The surface that the binder covered on this acyl carrier protein, from Pseudomonadota, was made up of helical stretches and adjoining loops, with hydrophobic side chains lying among polar and charged ones. The binder was a nanobody of 113 residues. All structures and binding outcomes here came from computational prediction, and none was measured.

Target sequence: MKAEQSEVVKIIHDANTQIDFDKLSPEIYLRDIGADSLDMMTILLGLQDKYGIEIPDEAVEKLNSVAAICDFINNT

Starting nanobody: QVQLVESGGGLVQPGRSLRLSCAASGYKGKIHEIAWYRQAPGKQRELVASIIGKVFTSYADSVKGRFTISRDNGKNTVYLQMNSLKPEDTAVYYCNVDDTPYWGQGTQVTVSS

Structure prediction before any mutation:
């Protein structure tokens, strides 16, 4: 399965987060533009549902940006 | 209340170009996603293109490489540049913001010899 950045951003948007999307770029840390821990968990659940994957707890720390999320999904 | 006004449609020959505009007003807060949909007679409305924030664009496979969505800086105005138009692009085109249930009247695009 290949995840595109725009697909991941749509999941982040649909998670109804308080992220400033005008500041969003592939490498920016989501927490640096307004994501809190609840937002991150909501995003991760959306990713698991969209891509049919299970994200182990130890991988959660790696999923800090759009680019990192795409890399994780594409290398799993 | 959100109001959406689409414009820029028309009748054109295949291979020509059109530029659609969408103006959104009455939205509380910042609009994060703007999308273009189209609906041909007898078909369901389909997503054509979307932009989230400033840089994250997405396109239906049928329009990739021909259509470009863009957003005016500092405004809630979005454009759809449609190049190399084909008869199958004939439809009423609608914009939508943040997946709200509010729709404008749309703008008709007809591509015909």
């Amino acid at each position: 399965m290949k995840a595109e950045q725009s697909e991941v951003v749509k999941i982040i948007h649909d998670a109804n987060t308080q992220i400033d999307f005008d500041k969003l770029s592939p490498e920016i840390y989501l927490r640096d533009i307004g994501a809190d821990s609840l937002d991150m968990m909501t995003i991760l659940l959306g990713l698991q549902d969209k891509y049919g994957i299970e994200i182990p707890d130890e991988a959660v720390e790696k999923l800090n940006s759009v680019a990192a999320i795409c890399d994780f999904i594409n290398n799993t | 209340q959100v109001q959406l006004v689409e414009s820029g449609g028309g009748l054109v020959q295949p291979g020509r170009s059109l530029r659609l505009s969408c103006a959104a007003s009455g939205y509380k807060g910042k609009i994060h996603e703007i999308a273009w949909y189209r609906q041909a007679p007898g078909k369901q409305r389909e997503l054509v293109a979307s932009i989230i924030g400033k840089v994250f664009t997405s396109y239906a496979d049928s329009v990739k490489g021909r259509f470009t969505i863009s957003r005016d800086n500092g405004k809630n105005t979005v454009y759809l540049q449609m190049n190399s138009l084909k008869p199958e692009d004939t439809a009423v085109y609608y914009c939508n913001v943040d997946d709200t249930p509010y729709w404008g009247q749309g703008t008709q695009v007809t591509v015909s010899s």

Residues are numbered sequentially along each chain, without an antibody numbering scheme. The starting design had no reliable pose on the target, so it offered no contacts to interpret.

Trial 1 changed I to Y at position 52 and F to Q at position 56, both in the binder's CDR2, and the variant ranked lower than the start. The edits put a bulky ring at one site and traded a ring for a polar amide at the other. Neither design had a dependable pose to explain the decline.

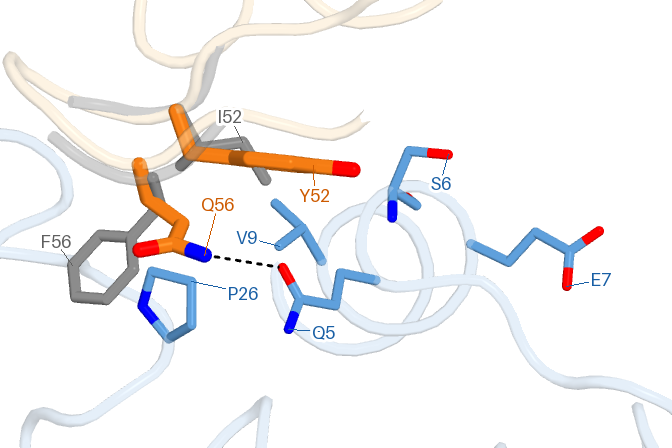
Y52 and Q56 with target Q5, V9 and P26, the old binder laid onto the new pose; old side chains are gray, new ones orange and target residues blue. Here and below, any dashes link polar atoms that lie close in one sampled model; a bond that most other predictions lack is treated as absent in the text.

Trial 2 changed E to D at position 33, in CDR1, and left predicted affinity about the same. The acid became shorter but kept its charge, and the binder's placement remained uncertain.

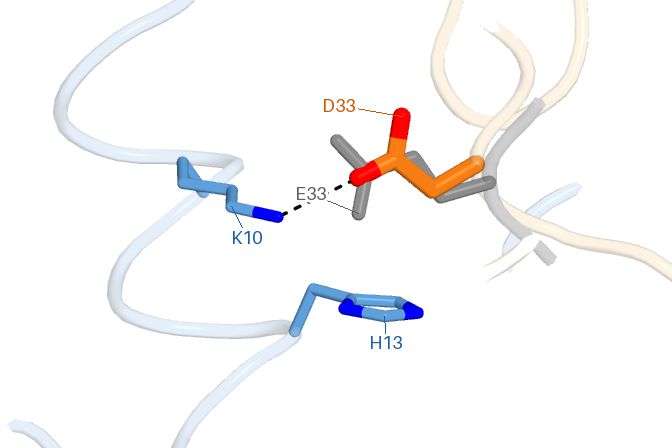
E to D at position 33, with target K10 and H13.

Trial 3 combined F to I at position 56 with D to H at position 98, in CDR3. It came out behind in the prediction. An aromatic ring and a negative charge were removed together, and no trustworthy contacts showed which mattered.

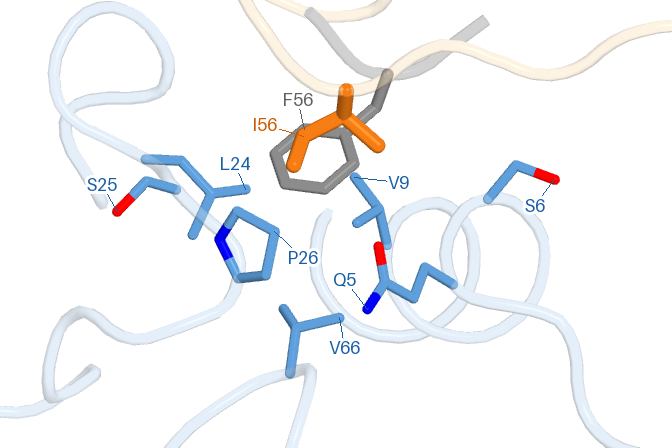
F to I at position 56, with target V9, L24 and P26.

In trial 4, T to R at position 57 and D to L at position 99 gave lower predicted affinity. Both edits made the binder more positive, but without a settled pose, charge could not be identified as the cause.

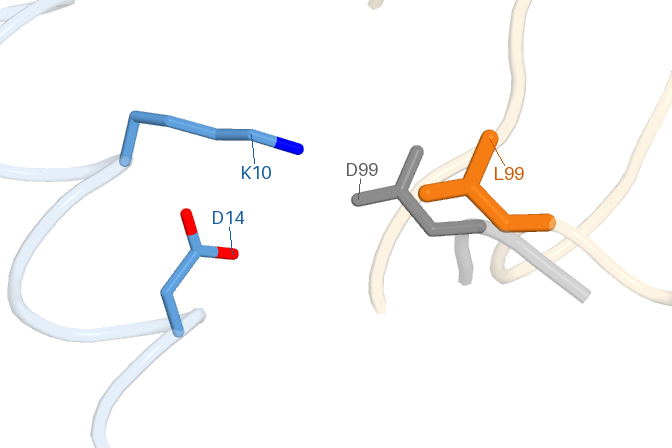
D to L at position 99, with target K10 and D14.

Trial 5 paired G to S at position 53 with F to Y at position 56, and ranked lower. Each edit brought a hydroxyl into CDR2, and serine also restricted a flexible backbone. The pose stayed unresolved.

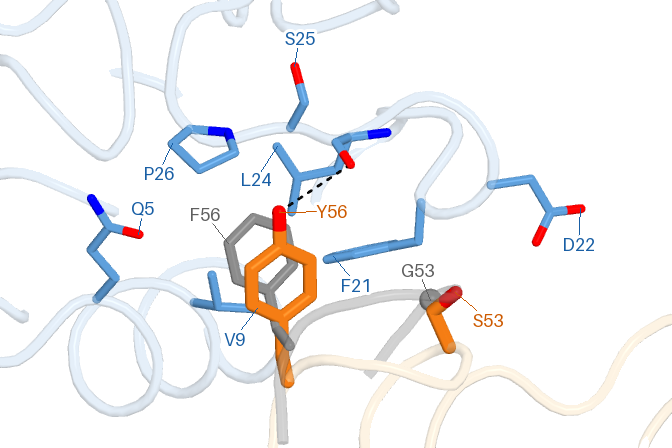
S53 and Y56 on the binder, with target V9, F21, D22 and L24.

Trial 6 made the single edit F to L at position 56, which was expected to reduce affinity. No reliable contacts were available, but since leucine is also hydrophobic, the size or flatness of the ring may have mattered.

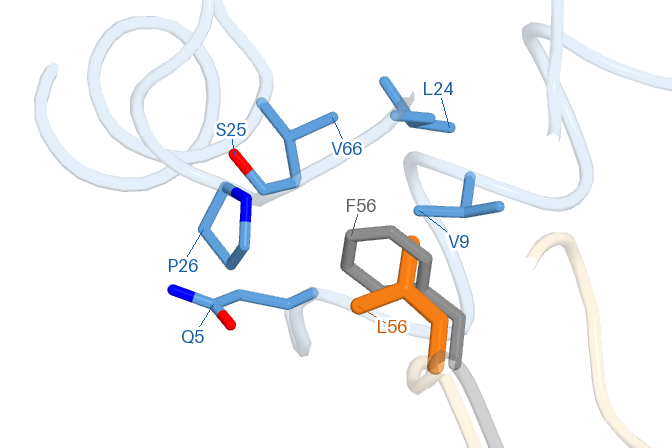
F to L at position 56, with target V9, L24 and P26.

With I to D at position 52, trial 7 came out behind in the prediction. Aspartate is costly to bury, which would matter if this site needed nonpolar packing, though no firm pose confirmed that.

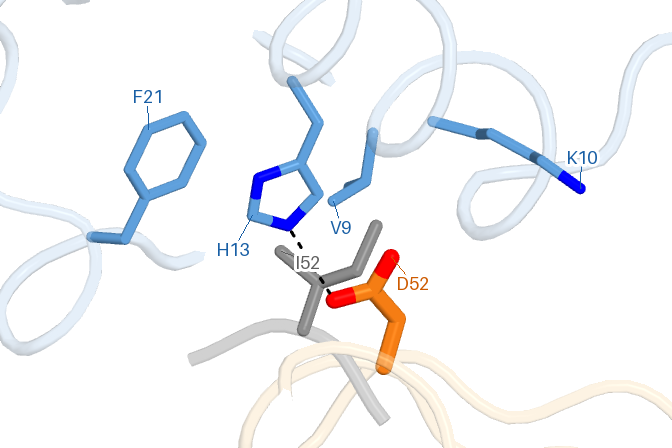
I to D at position 52, with target V9, K10 and F21.

Trial 8 changed V to H at position 55, and predicted affinity was lower. A small hydrophobic group in CDR2 became a larger, polar ring, with no credible contacts to account for the result.

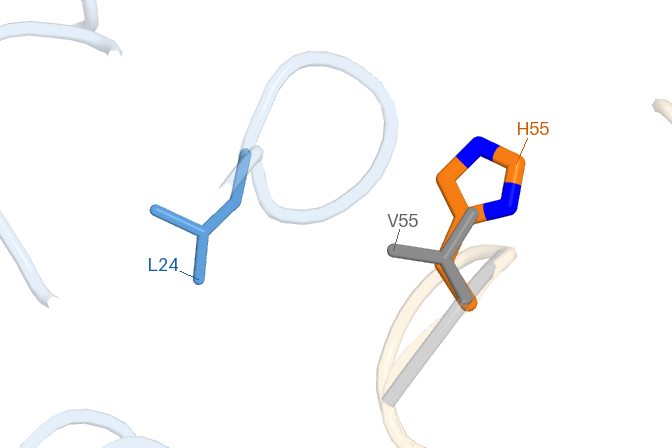
V to H at position 55, with target L24.

Trial 9, G to E at position 53, ranked lower. Glutamate added bulk and charge where there had been no side chain, and the uncertain pose left the reason open.

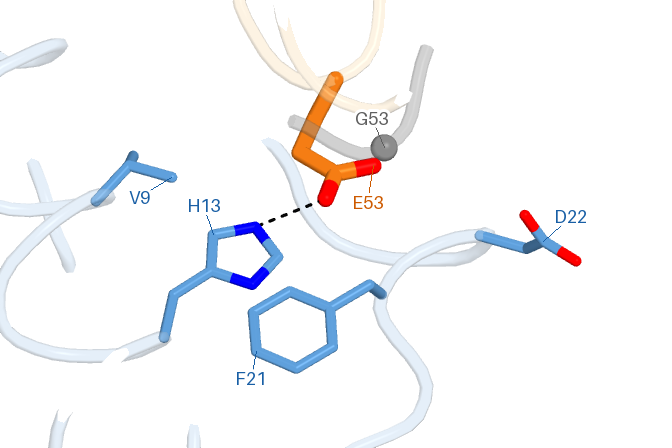
G to E at position 53, with target F21 and D22.

Trial 10 joined S to F at position 58, in CDR2, with D to G at position 99. The pair was expected to reduce affinity. One edit added a ring and the other removed an acid, again without a usable pose, and the starting sequence remained the best design so far.

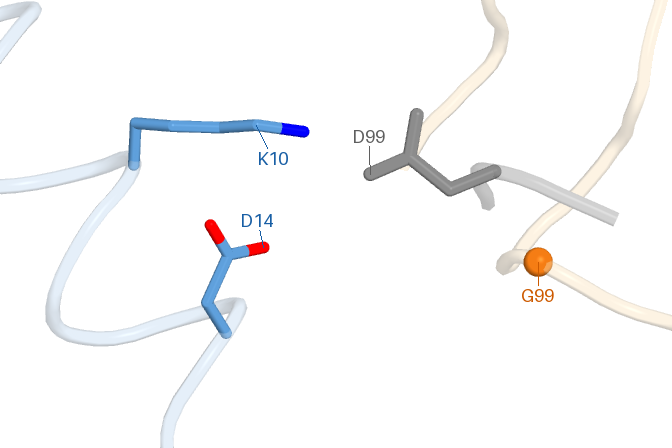
D to G at position 99, with target K10 and D14.

Trial 11 changed E to L at position 33 and came out ahead in the prediction. The binder now had a confident pose, with L33 resting against the target's helical K10 and H13. Lysine has a long hydrocarbon stem beneath its charge, and this stem and the histidine ring probably suited leucine better than either acid tried here. The variant became the best design so far.

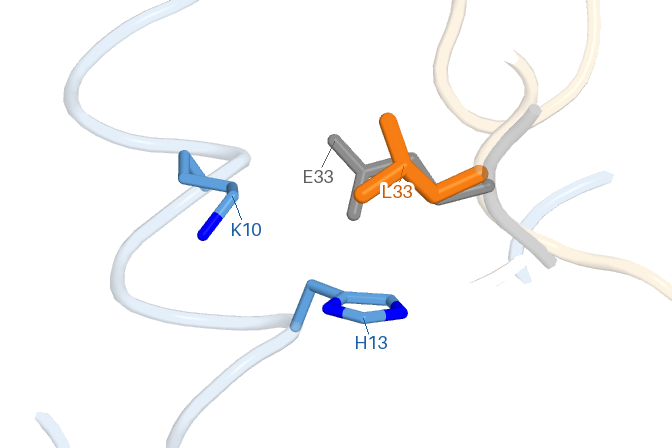
E to L at position 33, with target K10 and H13.

Trial 12 added V to N at position 55 and F to V at position 56 to that design, and predicted affinity was far lower. Beforehand, V55 had only grazed the target's L24, whereas F56 had lain against Q5, V9, L24, S25 and P26, spanning helix and loop. Afterwards, no reliable pose remained. Valine probably could not fill the ring's place, although the asparagine may have contributed.

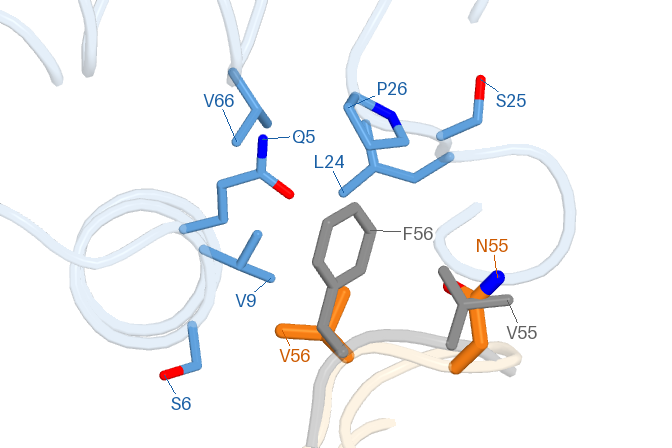
N55 and V56 with target V9, L24 and P26, the variant laid onto the earlier design's pose.

Trial 13, G to S at position 53 with T to R at position 57, ranked far lower than the best design so far. G53 had brushed the target's F21 and D22, and T57 had just reached its S6. The enlarged side chains left the binder without a dependable pose. Either could have crowded the interface or disturbed CDR2.

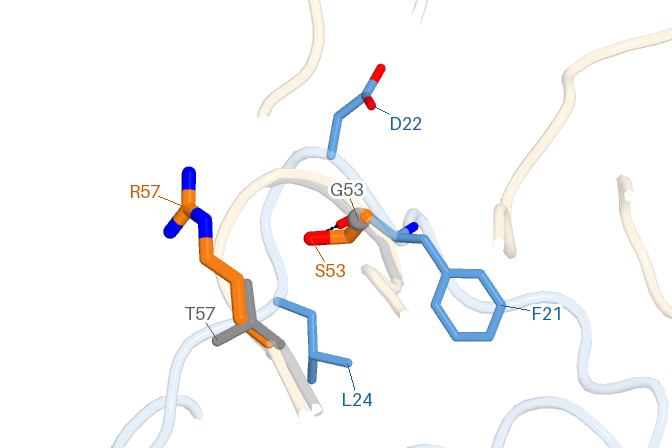
S53 and R57 on the binder, with target F21, D22 and L24.

Trial 14 made the edits I to F at position 52 and V to I at position 55, and came out far behind in the prediction. I52 had nestled against the target's V9, K10 and F21, while V55 had made only glancing contact with L24. The pose became uncertain. A rigid ring may have fitted poorly in the space isoleucine had occupied, but the trial did not separate the edits.

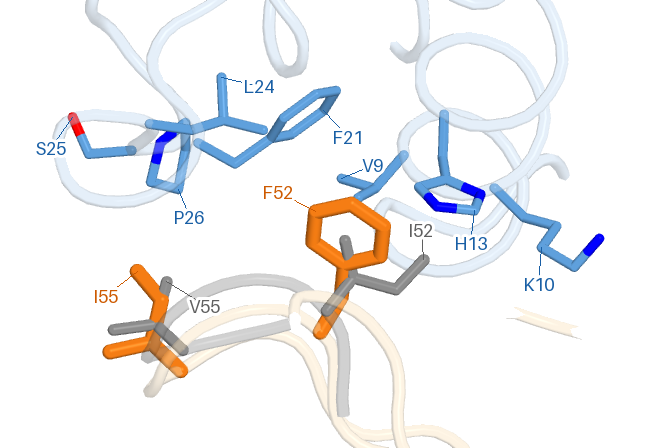
F52 and I55 on the binder, with target V9, K10, F21 and L24.

In trial 15, G to Y at position 53 was expected to reduce affinity greatly. Glycine's light contact with the target's F21 and D22 gave way to an unresolved pose. Since the variants with serine and glutamate had also fallen behind, this site probably lacked room for a side chain or needed a backbone shape that favors glycine.

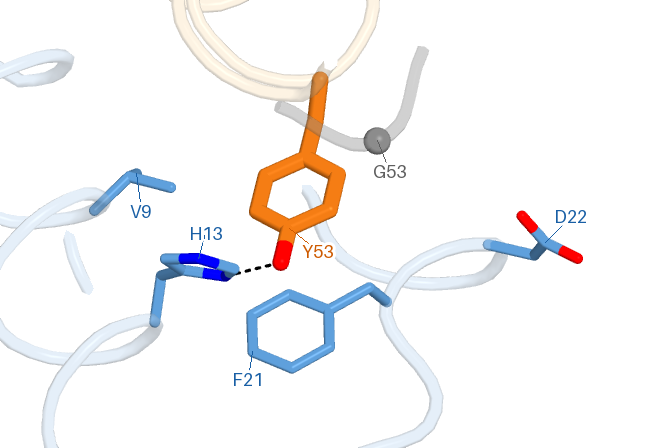
G to Y at position 53, with target F21 and D22.

Trial 16 changed H to D at position 32, in CDR1, and predicted affinity was higher. Both residues leaned against the target's F21, so the contacts did not explain the gain. The edit was carried forward with L33 in the best design so far.

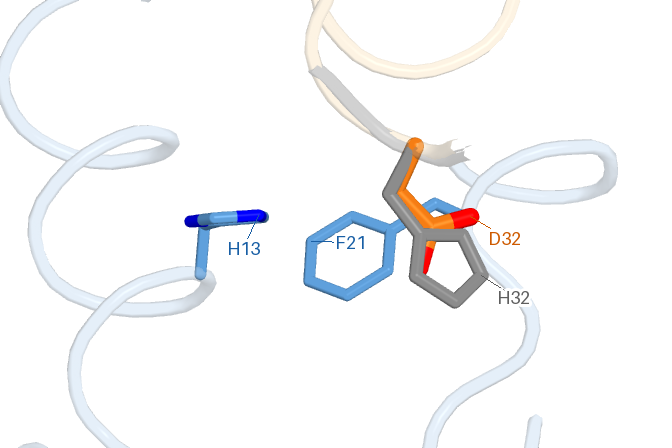
H to D at position 32, with target H13 and F21.

Trial 17 combined V to I at position 55 with D to E at position 98, and ranked far higher. Where V55 had skimmed the target's L24, I55 packed against S25. E98 retained the hydrogen bond that D98 had made to the target's H13 and also packed against that residue. An extra carbon in each side chain plausibly gave a closer fit, though neither edit could be credited alone. Both were kept, and the result suggested that F52 had been the main difficulty in trial 14.

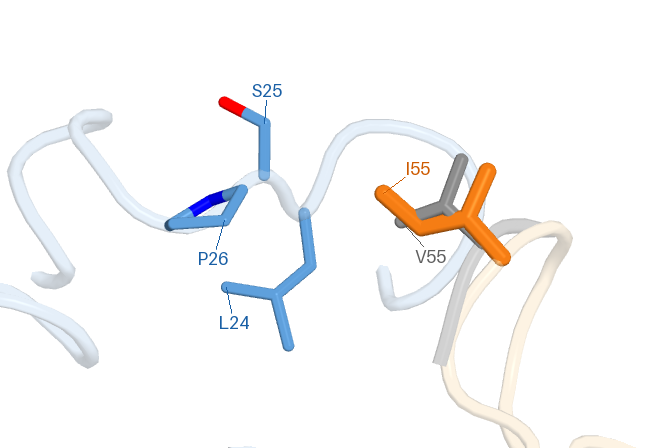
V to I at position 55, with target L24, S25 and P26.

This design, carrying D32, L33, I55 and E98, was the best overall. It had a confident modelled interface and ranked far higher than the start.

Final nanobody: QVQLVESGGGLVQPGRSLRLSCAASGYKGKIDLIAWYRQAPGKQRELVASIIGKIFTSYADSVKGRFTISRDNGKNTVYLQMNSLKPEDTAVYYCNVEDTPYWGQGTQVTVSS

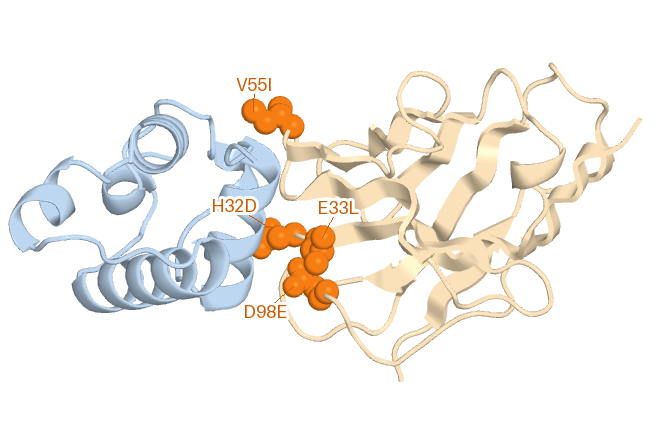
The whole final complex, with the target pale blue, the binder pale orange and side chains that differ from the start as orange spheres.

On this target, the predictions favored hydrophobic packing supported by well-placed polar groups. The binder's L33 covered target K10 and H13, its branched I52 fitted against V9, K10 and F21, and its aromatic F56 bridged the helix at Q5 and V9 and the loop from L24 to P26. Beside these, the preferred design had isoleucine at binder position 55 against target S25 and glutamate at position 98 to meet H13.

The binder's K30 formed a salt bridge with target D22, which K54 also touched, and its D99 formed another with target K10, though neither bridge was tested in isolation. Aspartate was favored over histidine at binder position 32 despite lying near the like charge of target D22, and D99 had a similar neighbor in D14.

The predictions argued against an acid at binder position 33, a charge or ring at 52, a side chain at 53 and replacement of the phenylalanine at 56. The evidence was firmest for single edits, and weaker where edits came in pairs or neither design had a reliable pose.